Reading a minibinder interface through side-chain swaps

The target is a DinB-like domain-containing protein from Bacillaceae: MNQQKETVIENCHHTLEWIENLHNISEEKWRKPIAKGKWTVAEVVGHFIYWDQYFINRIPEIIDESTLTQVDIESVNQEASRESKTKSKEEIFERFHQVREELIQLLQSLDDDLWDQEFHTNNGQYTLYGDLKRLINHDQHHIKQLEHVIY

The starting design is a 67-residue minibinder: SVEEKAERLSKRLEERGMTIEDFAEAAGKSENTIDDMLVDEFYLNMLLFVVDNYAPEDFEKAYKALQ

A model of the two together, with the target as the first chain:
Amino acid sequence: MNQQKETVIENCHHTLEWIENLHNISEEKWRKPIAKGKWTVAEVVGHFIYWDQYFINRIPEIIDESTLTQVDIESVNQEASRESKTKSKEEIFERFHQVREELIQLLQSLDDDLWDQEFHTNNGQYTLYGDLKRLINHDQHHIKQLEHVIY
Amino acid sequence: SVEEKAERLSKRLEERGMTIEDFAEAAGKSENTIDDMLVDEFYLNMLLFVVDNYAPEDFEKAYKALQ
Repeated sequence: MNQQKETVIENCHHTLEWIENLHNISEEKWRKPIAKGKWTVAEVVGHFIYWDQYFINRIPEIIDESTLTQVDIESVNQEASRESKTKSKEEIFERFHQVREELIQLLQSLDDDLWDQEFHTNNGQYTLYGDLKRLINHDQHHIKQLEHVIY
Repeated sequence: SVEEKAERLSKRLEERGMTIEDFAEAAGKSENTIDDMLVDEFYLNMLLFVVDNYAPEDFEKAYKALQ
């Protein structure tokens, strides 16, 4: 097993398990802003759903050396926030589980040797681990945020 | 860390008499999105470049041009 591949997949499992352990929090805590002017717990989980989908779409583009799809970060985050406000806690956890498992299955399906390769697109050079470290750092950031609220 | 990057951005904005909240409003971004962007040093440097080189009324256009 490639060590970088293993690290990314282990992070994805950790985040999935960590977030799912929150399912028993009260509706009040679920909908409470993390801090003044910040997202709620619901919005953070909804945010993971949308950014997991972003990586699911992006990984094949990198491997195929395609033009990488550009996204407007604010637009993605606004859509995630809107969805989190219209769906129940149960619907959001179910959707997060589904999307994160799809991402894990995609990562598991990648040949180990792909993790040793540099990919060239029209807008730069990429490695899988270099790009997916953004996912790891992003997950860790939000877990740290949520730990603060819960304690 | 995001906290350290936020401090760097805040300090630079303070030199212009602005808070991060002021910057978010001028740039057409939520503070949550700025926080999210600060996970990545590349985006911090882009935000600092915008702060250093543009008037507040041009922040949103400048950021979109640099994306």

The target site combines histidines (H47, H138, H141, H142), greasy side chains (W39, W51, I73), positive charges (K38, R58, R134) and acidic or polar groups (D72, E74, N77, D131). The binder presents mainly its third helix. All structures and binding effects here are computed; none is measured. Every swap is in the binder, and each mutant is compared with the baseline, the leading design at that point.

What does S30Q/E31L/D36A do? Binder S30 hydrogen-bonds to target E74, E31 grazes target K38, and D36 hydrogen-bonds to target H47, H138 and H142. Predicted binding is reduced, and the model finds no reliable placement. Alanine cannot supply those histidine bonds, a plausible cost, though any of the swaps could be responsible.

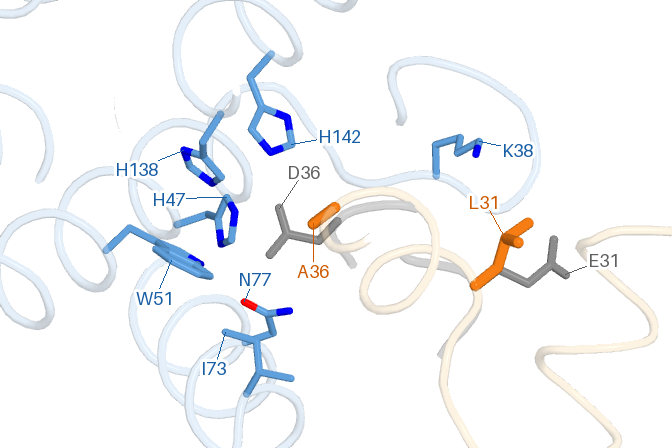
D36A and E31L near target K38, H47, H138 and H142, with old side chains gray, new ones orange and target residues blue. Throughout, dashed lines are the polar contacts of just the one model drawn; the text follows the consensus of the predictions, so the two can differ.

How does K29R/D35N/D36Q fare? Binder K29 brushes target D72 and E74, D35 hydrogen-bonds to target H141 and Q145, and D36 meets the histidines. The combination is predicted to impair binding, leaving the docking uncertain. Losing both carboxylates may weaken the polar contacts.

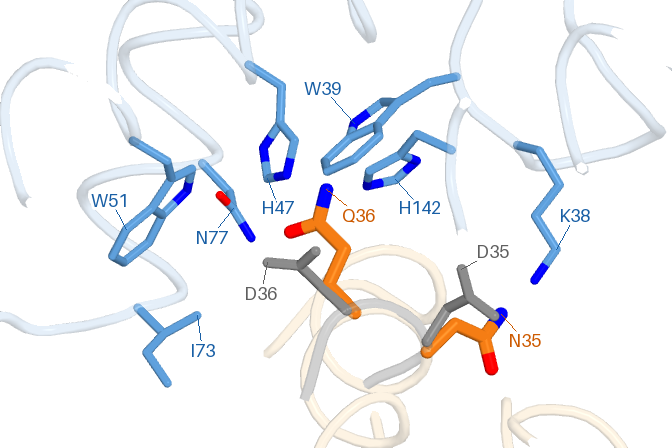
D36Q and D35N overlaid on the baseline pose, near target K38, H47 and H142.

And D35S alone, at the aspartate bonded to target H141 and Q145? Predicted binding is reduced, again without a trustworthy pose. Serine is shorter and uncharged, so reach or charge probably matters here. The starting design remains the baseline.

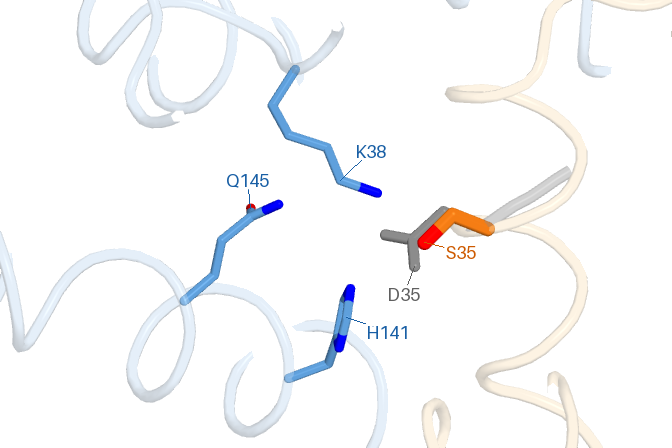
D35S with target K38, H141 and Q145.

What about Y63H, at a tyrosine in the binder's fifth helix that only skims target I73? It is predicted to improve binding and joins the baseline. The histidine makes no lasting contact with the target, so the contacts leave the gain unexplained.

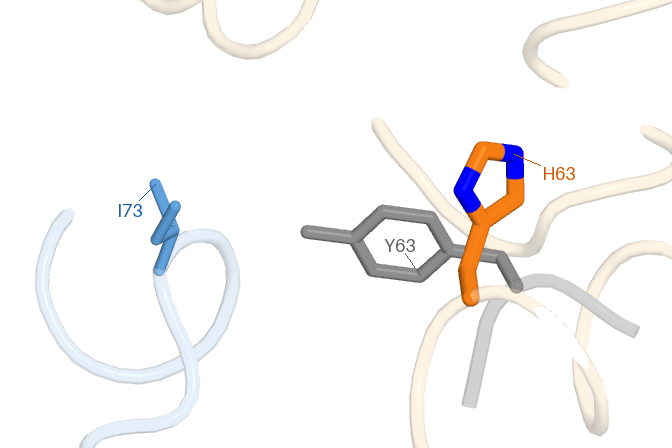
Y63H with target I73.

What follows from F42D, where the phenylalanine in the binder's fourth helix has no persistent target partner? Predicted binding is improved, and the swap is kept. D42 forms salt bridges with target R58 and R134, which probably outweigh repulsion from nearby target D131. Elsewhere, binder E31 and D35 now pair with target K38, and D40 with R134, while V2 and D35 lose contacts with H141.

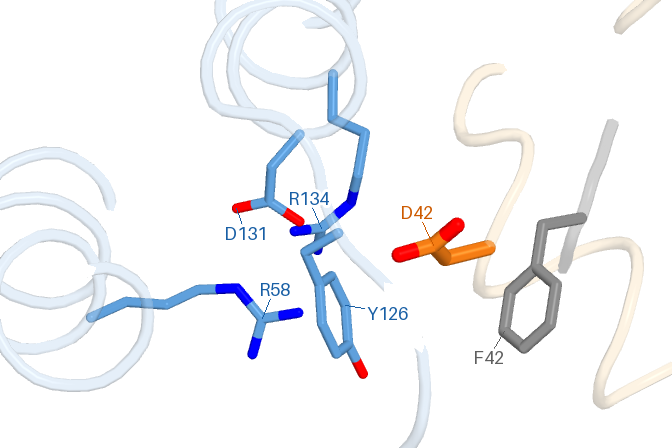
F42D with target R58, Y126, D131 and R134.

How does S30A/E31P/M37I compare? Binder S30 bonds to target E74, E31 pairs with K38, and M37 rests against I73. This mutant is predicted to be severely damaging and has no dependable pose. It removes a hydroxyl and a charge and reshapes a hydrophobic contact, so the cause cannot be singled out.

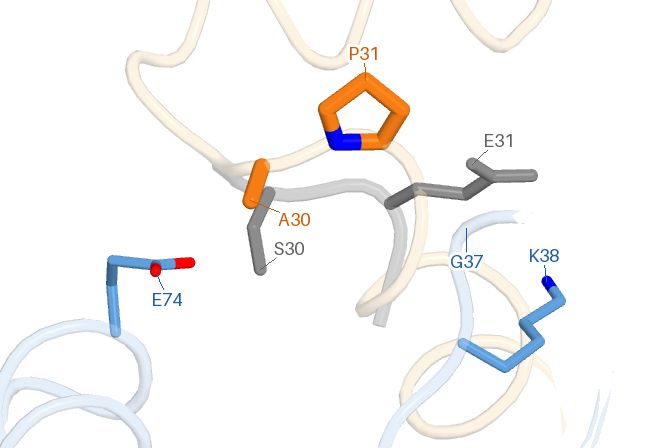
S30A and E31P overlaid on the baseline pose, near target G37, K38 and E74.

What does N32E bring? Binder N32 nestles against target K38 and W39 and hydrogen-bonds to the W39 backbone. Predicted binding is sharply reduced. The glutamate still touches W39 but loses the backbone bond and the K38 contact. The binder shifts, giving D36 new contacts but separating D35 from target K38 and M37 from I73. The longer side chain probably fits this spot poorly.

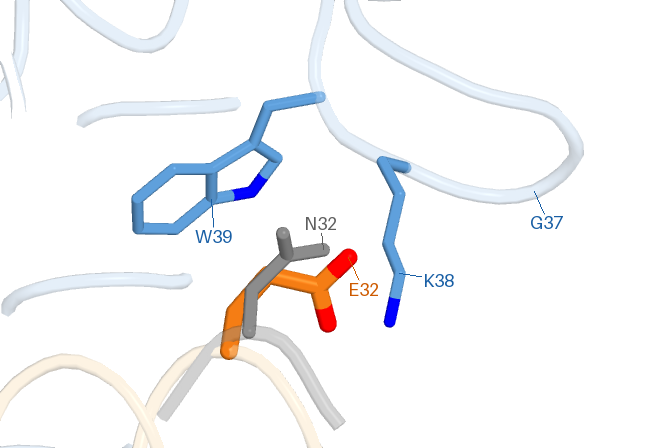
N32E with target G37, K38 and W39.

And N32D/Y43I/A65G? Besides that same asparagine, it replaces binder Y43, which lies against target W51 and I73, and A65, which grazes Q70. It is predicted to impair binding greatly, and no convincing complex emerges. Lost aromatic packing or a helix loosened by glycine could contribute.

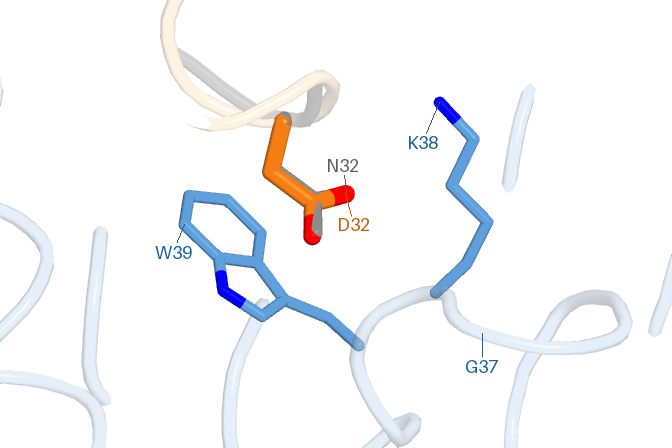
N32D with target G37, K38 and W39.

What happens with D36Q by itself, now that the aspartate bonds to target H47 and H142? Predicted binding is greatly reduced. Glutamine leans against target H47 and H138 and bonds to N77 instead. Meanwhile, binder E31 and D40 lose their salt bridges and M37 leaves target I73. In this setting, those losses seem to outweigh new packing by binder V2 and V39.

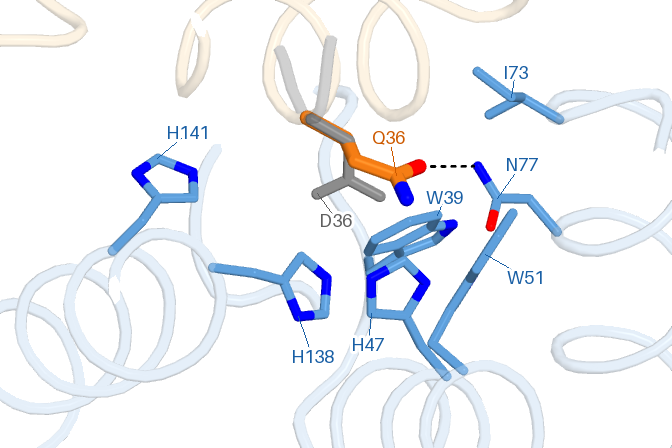
D36Q with target H47, W51, N77 and H138.

How does K29I/E31S/V39I turn out? Binder K29 and E31 form salt bridges with target D72 and K38, respectively, and V39 touches H141. The trio is predicted to be advantageous and enters the baseline. I29 merely brushes target E74, S31 hydrogen-bonds to K38, and I39 covers H138 as well as H141, although M37 slips off I73. Isoleucine's extra carbon may fill the space better, but no swap can take sole credit.

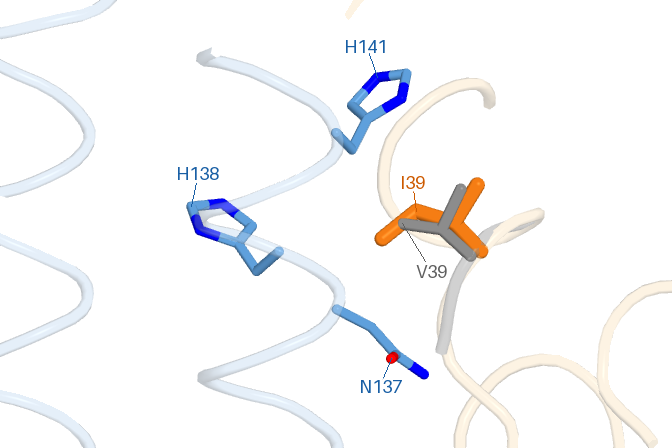
V39I with target N137, H138 and H141.

What of S31G, which removes the serine bonded to target K38? It is predicted to be tolerated, with binding essentially unchanged, so the baseline keeps serine. Glycine hardly reaches K38, suggesting that the bond contributes little.

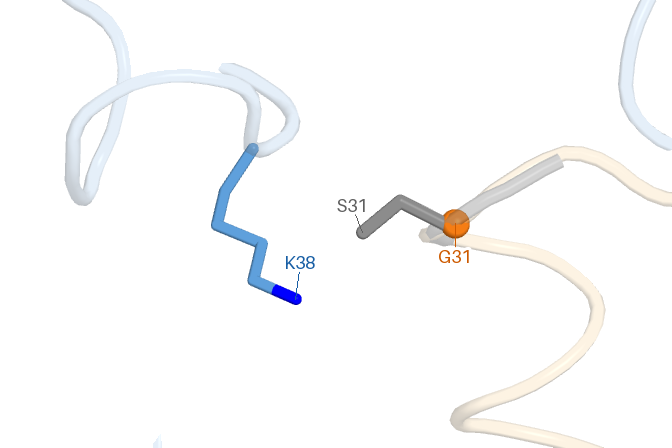
S31G with target K38.

What comes of I39F/D40W/K64Y? Binder I39 sits against target H138 and H141, while D40 and K64 form salt bridges with R134 and D72, respectively. Predicted binding is strongly reduced. W40 spreads across target W51, F55, R134 and H138, but F39 retains only H141, and both salt bridges disappear. The added aromatic surface apparently fails to compensate.

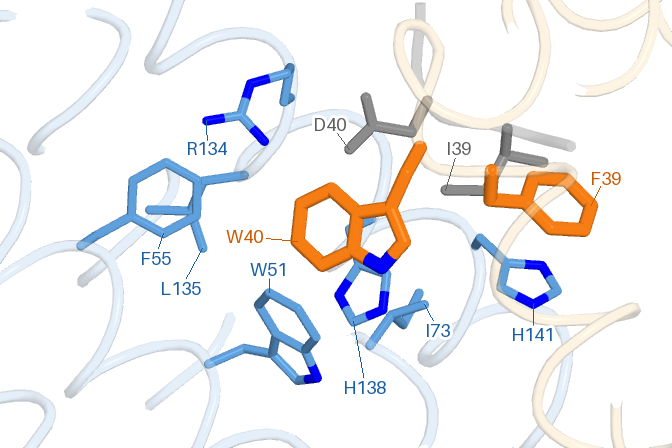
D40W and I39F with target W51, F55, R134, H138 and H141.

How about D36Q/M46Q/P56D? Binder D36 still bonds to target H47 and H142, while M46 and P56 have no regular target contact. This mutant is predicted to improve binding and becomes the baseline. Q36 tucks against target W51, I73 and H138 and bonds to N77. Binder M37 regains I73, and Q67 meets D72. Neither Q46 nor D56 engages the target.

D36Q alone was predicted to be very damaging, so context seems to matter. The intervening K29I/E31S/V39I may let glutamine sit differently, or its companion swaps may help through the binder's fold.

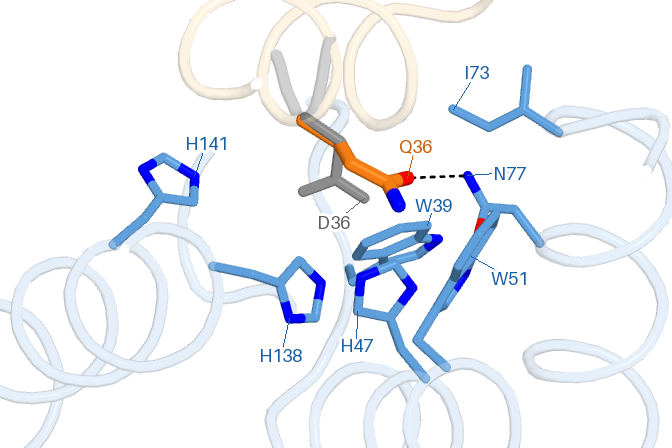
D36Q with target W51, I73, N77 and H138.

What is the effect of E25K, a charge reversal in the binder's second helix, where the glutamate has no stable target contact? Predicted binding is about unchanged, and the baseline stands. Lysine finds no partner either, which likely explains the indifference.

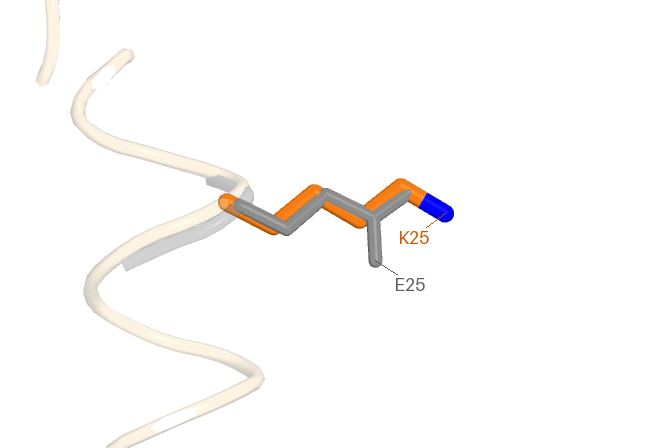
E25K, with no target residue close enough to draw.

And S30R/Q36R/D40R? Binder S30 bonds to target E74, Q36 lies by W51, I73 and H138, and D40 pairs with R134. The set is predicted to be highly damaging, with no credible docking. Arginine may crowd position 36 and repel target R134 from position 40, though these effects are not separated.

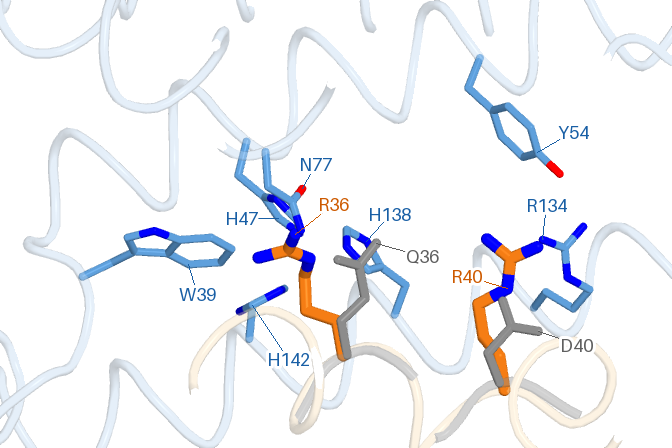
Q36R and D40R overlaid on the baseline pose, near target H47, N77, R134 and H138.

Where does N32D/Q36E/Y43D lead? Binder N32 meets target K38 and W39, Q36 bonds to N77, and Y43 lies against I73. Predicted binding is much reduced. D32 preserves asparagine's contacts, and E36 bonds to target H47, N77, H138 and H142. However, D43 scarcely reaches I73, binder M37 loses it, and I39 loses H138. Extra hydrogen bonds may not repay lost packing and the cost of burying charge.

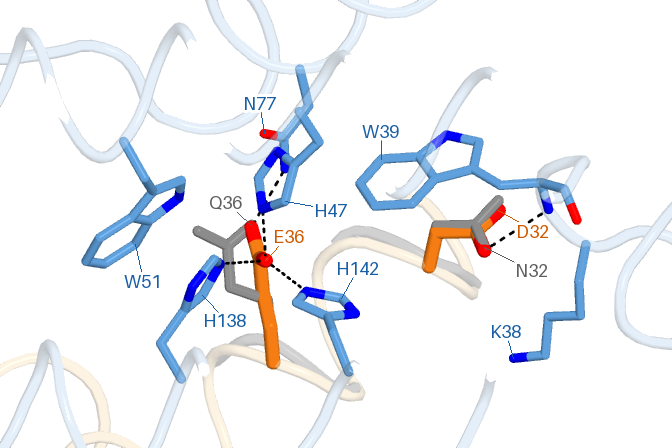
Q36E and N32D with target K38, W39, H47, N77, H138 and H142.

The best design overall carries K29I/E31S/D36Q/V39I/F42D/M46Q/P56D/Y63H. Its predicted binding is greatly improved over the start, and its interface is modelled with confidence: SVEEKAERLSKRLEERGMTIEDFAEAAGISSNTIDQMLIDEDYLNQLLFVVDNYADEDFEKAHKALQ

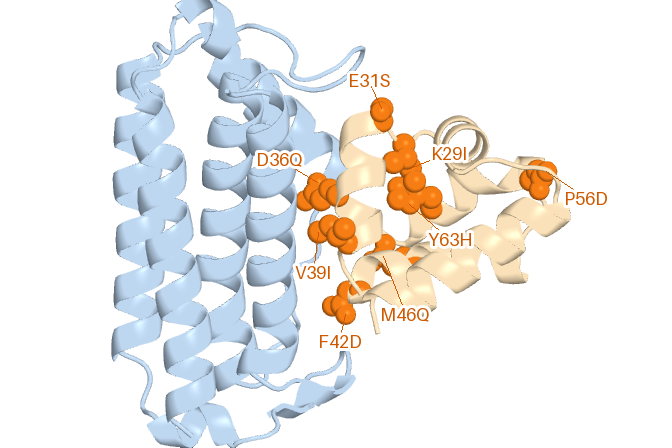
The final complex, with the target pale blue, the binder pale orange and side chains that differ from the start as orange spheres.

The predictions favor a binder with a compact center and well-placed acids around it. Aspartates at binder 40 and 42 meet target R134, with D42 also reaching R58, and D35 pairs with K38. Of these, 42 and 35 have support from single swaps. Small polar residues suit the start of the third helix: S30 and T33 bond to target E74, and N32 to the W39 backbone.

In the center, the favored arrangement has M37 and Y43 against target I73 and the medium-sized I39 against H138 and H141. Position 36 takes aspartate for the histidines or, in the final context, glutamine against W51, I73 and N77. Binder positions 25 and 31 appear more forgiving.

The predictions argue against serine at 35, glutamate at 32, and carrying D36Q into another background unchecked. With less certainty, because the swaps came in groups, they also disfavor replacing S30 or Y43, arginine at 36 or 40, and bulky aromatics at 39 and 40.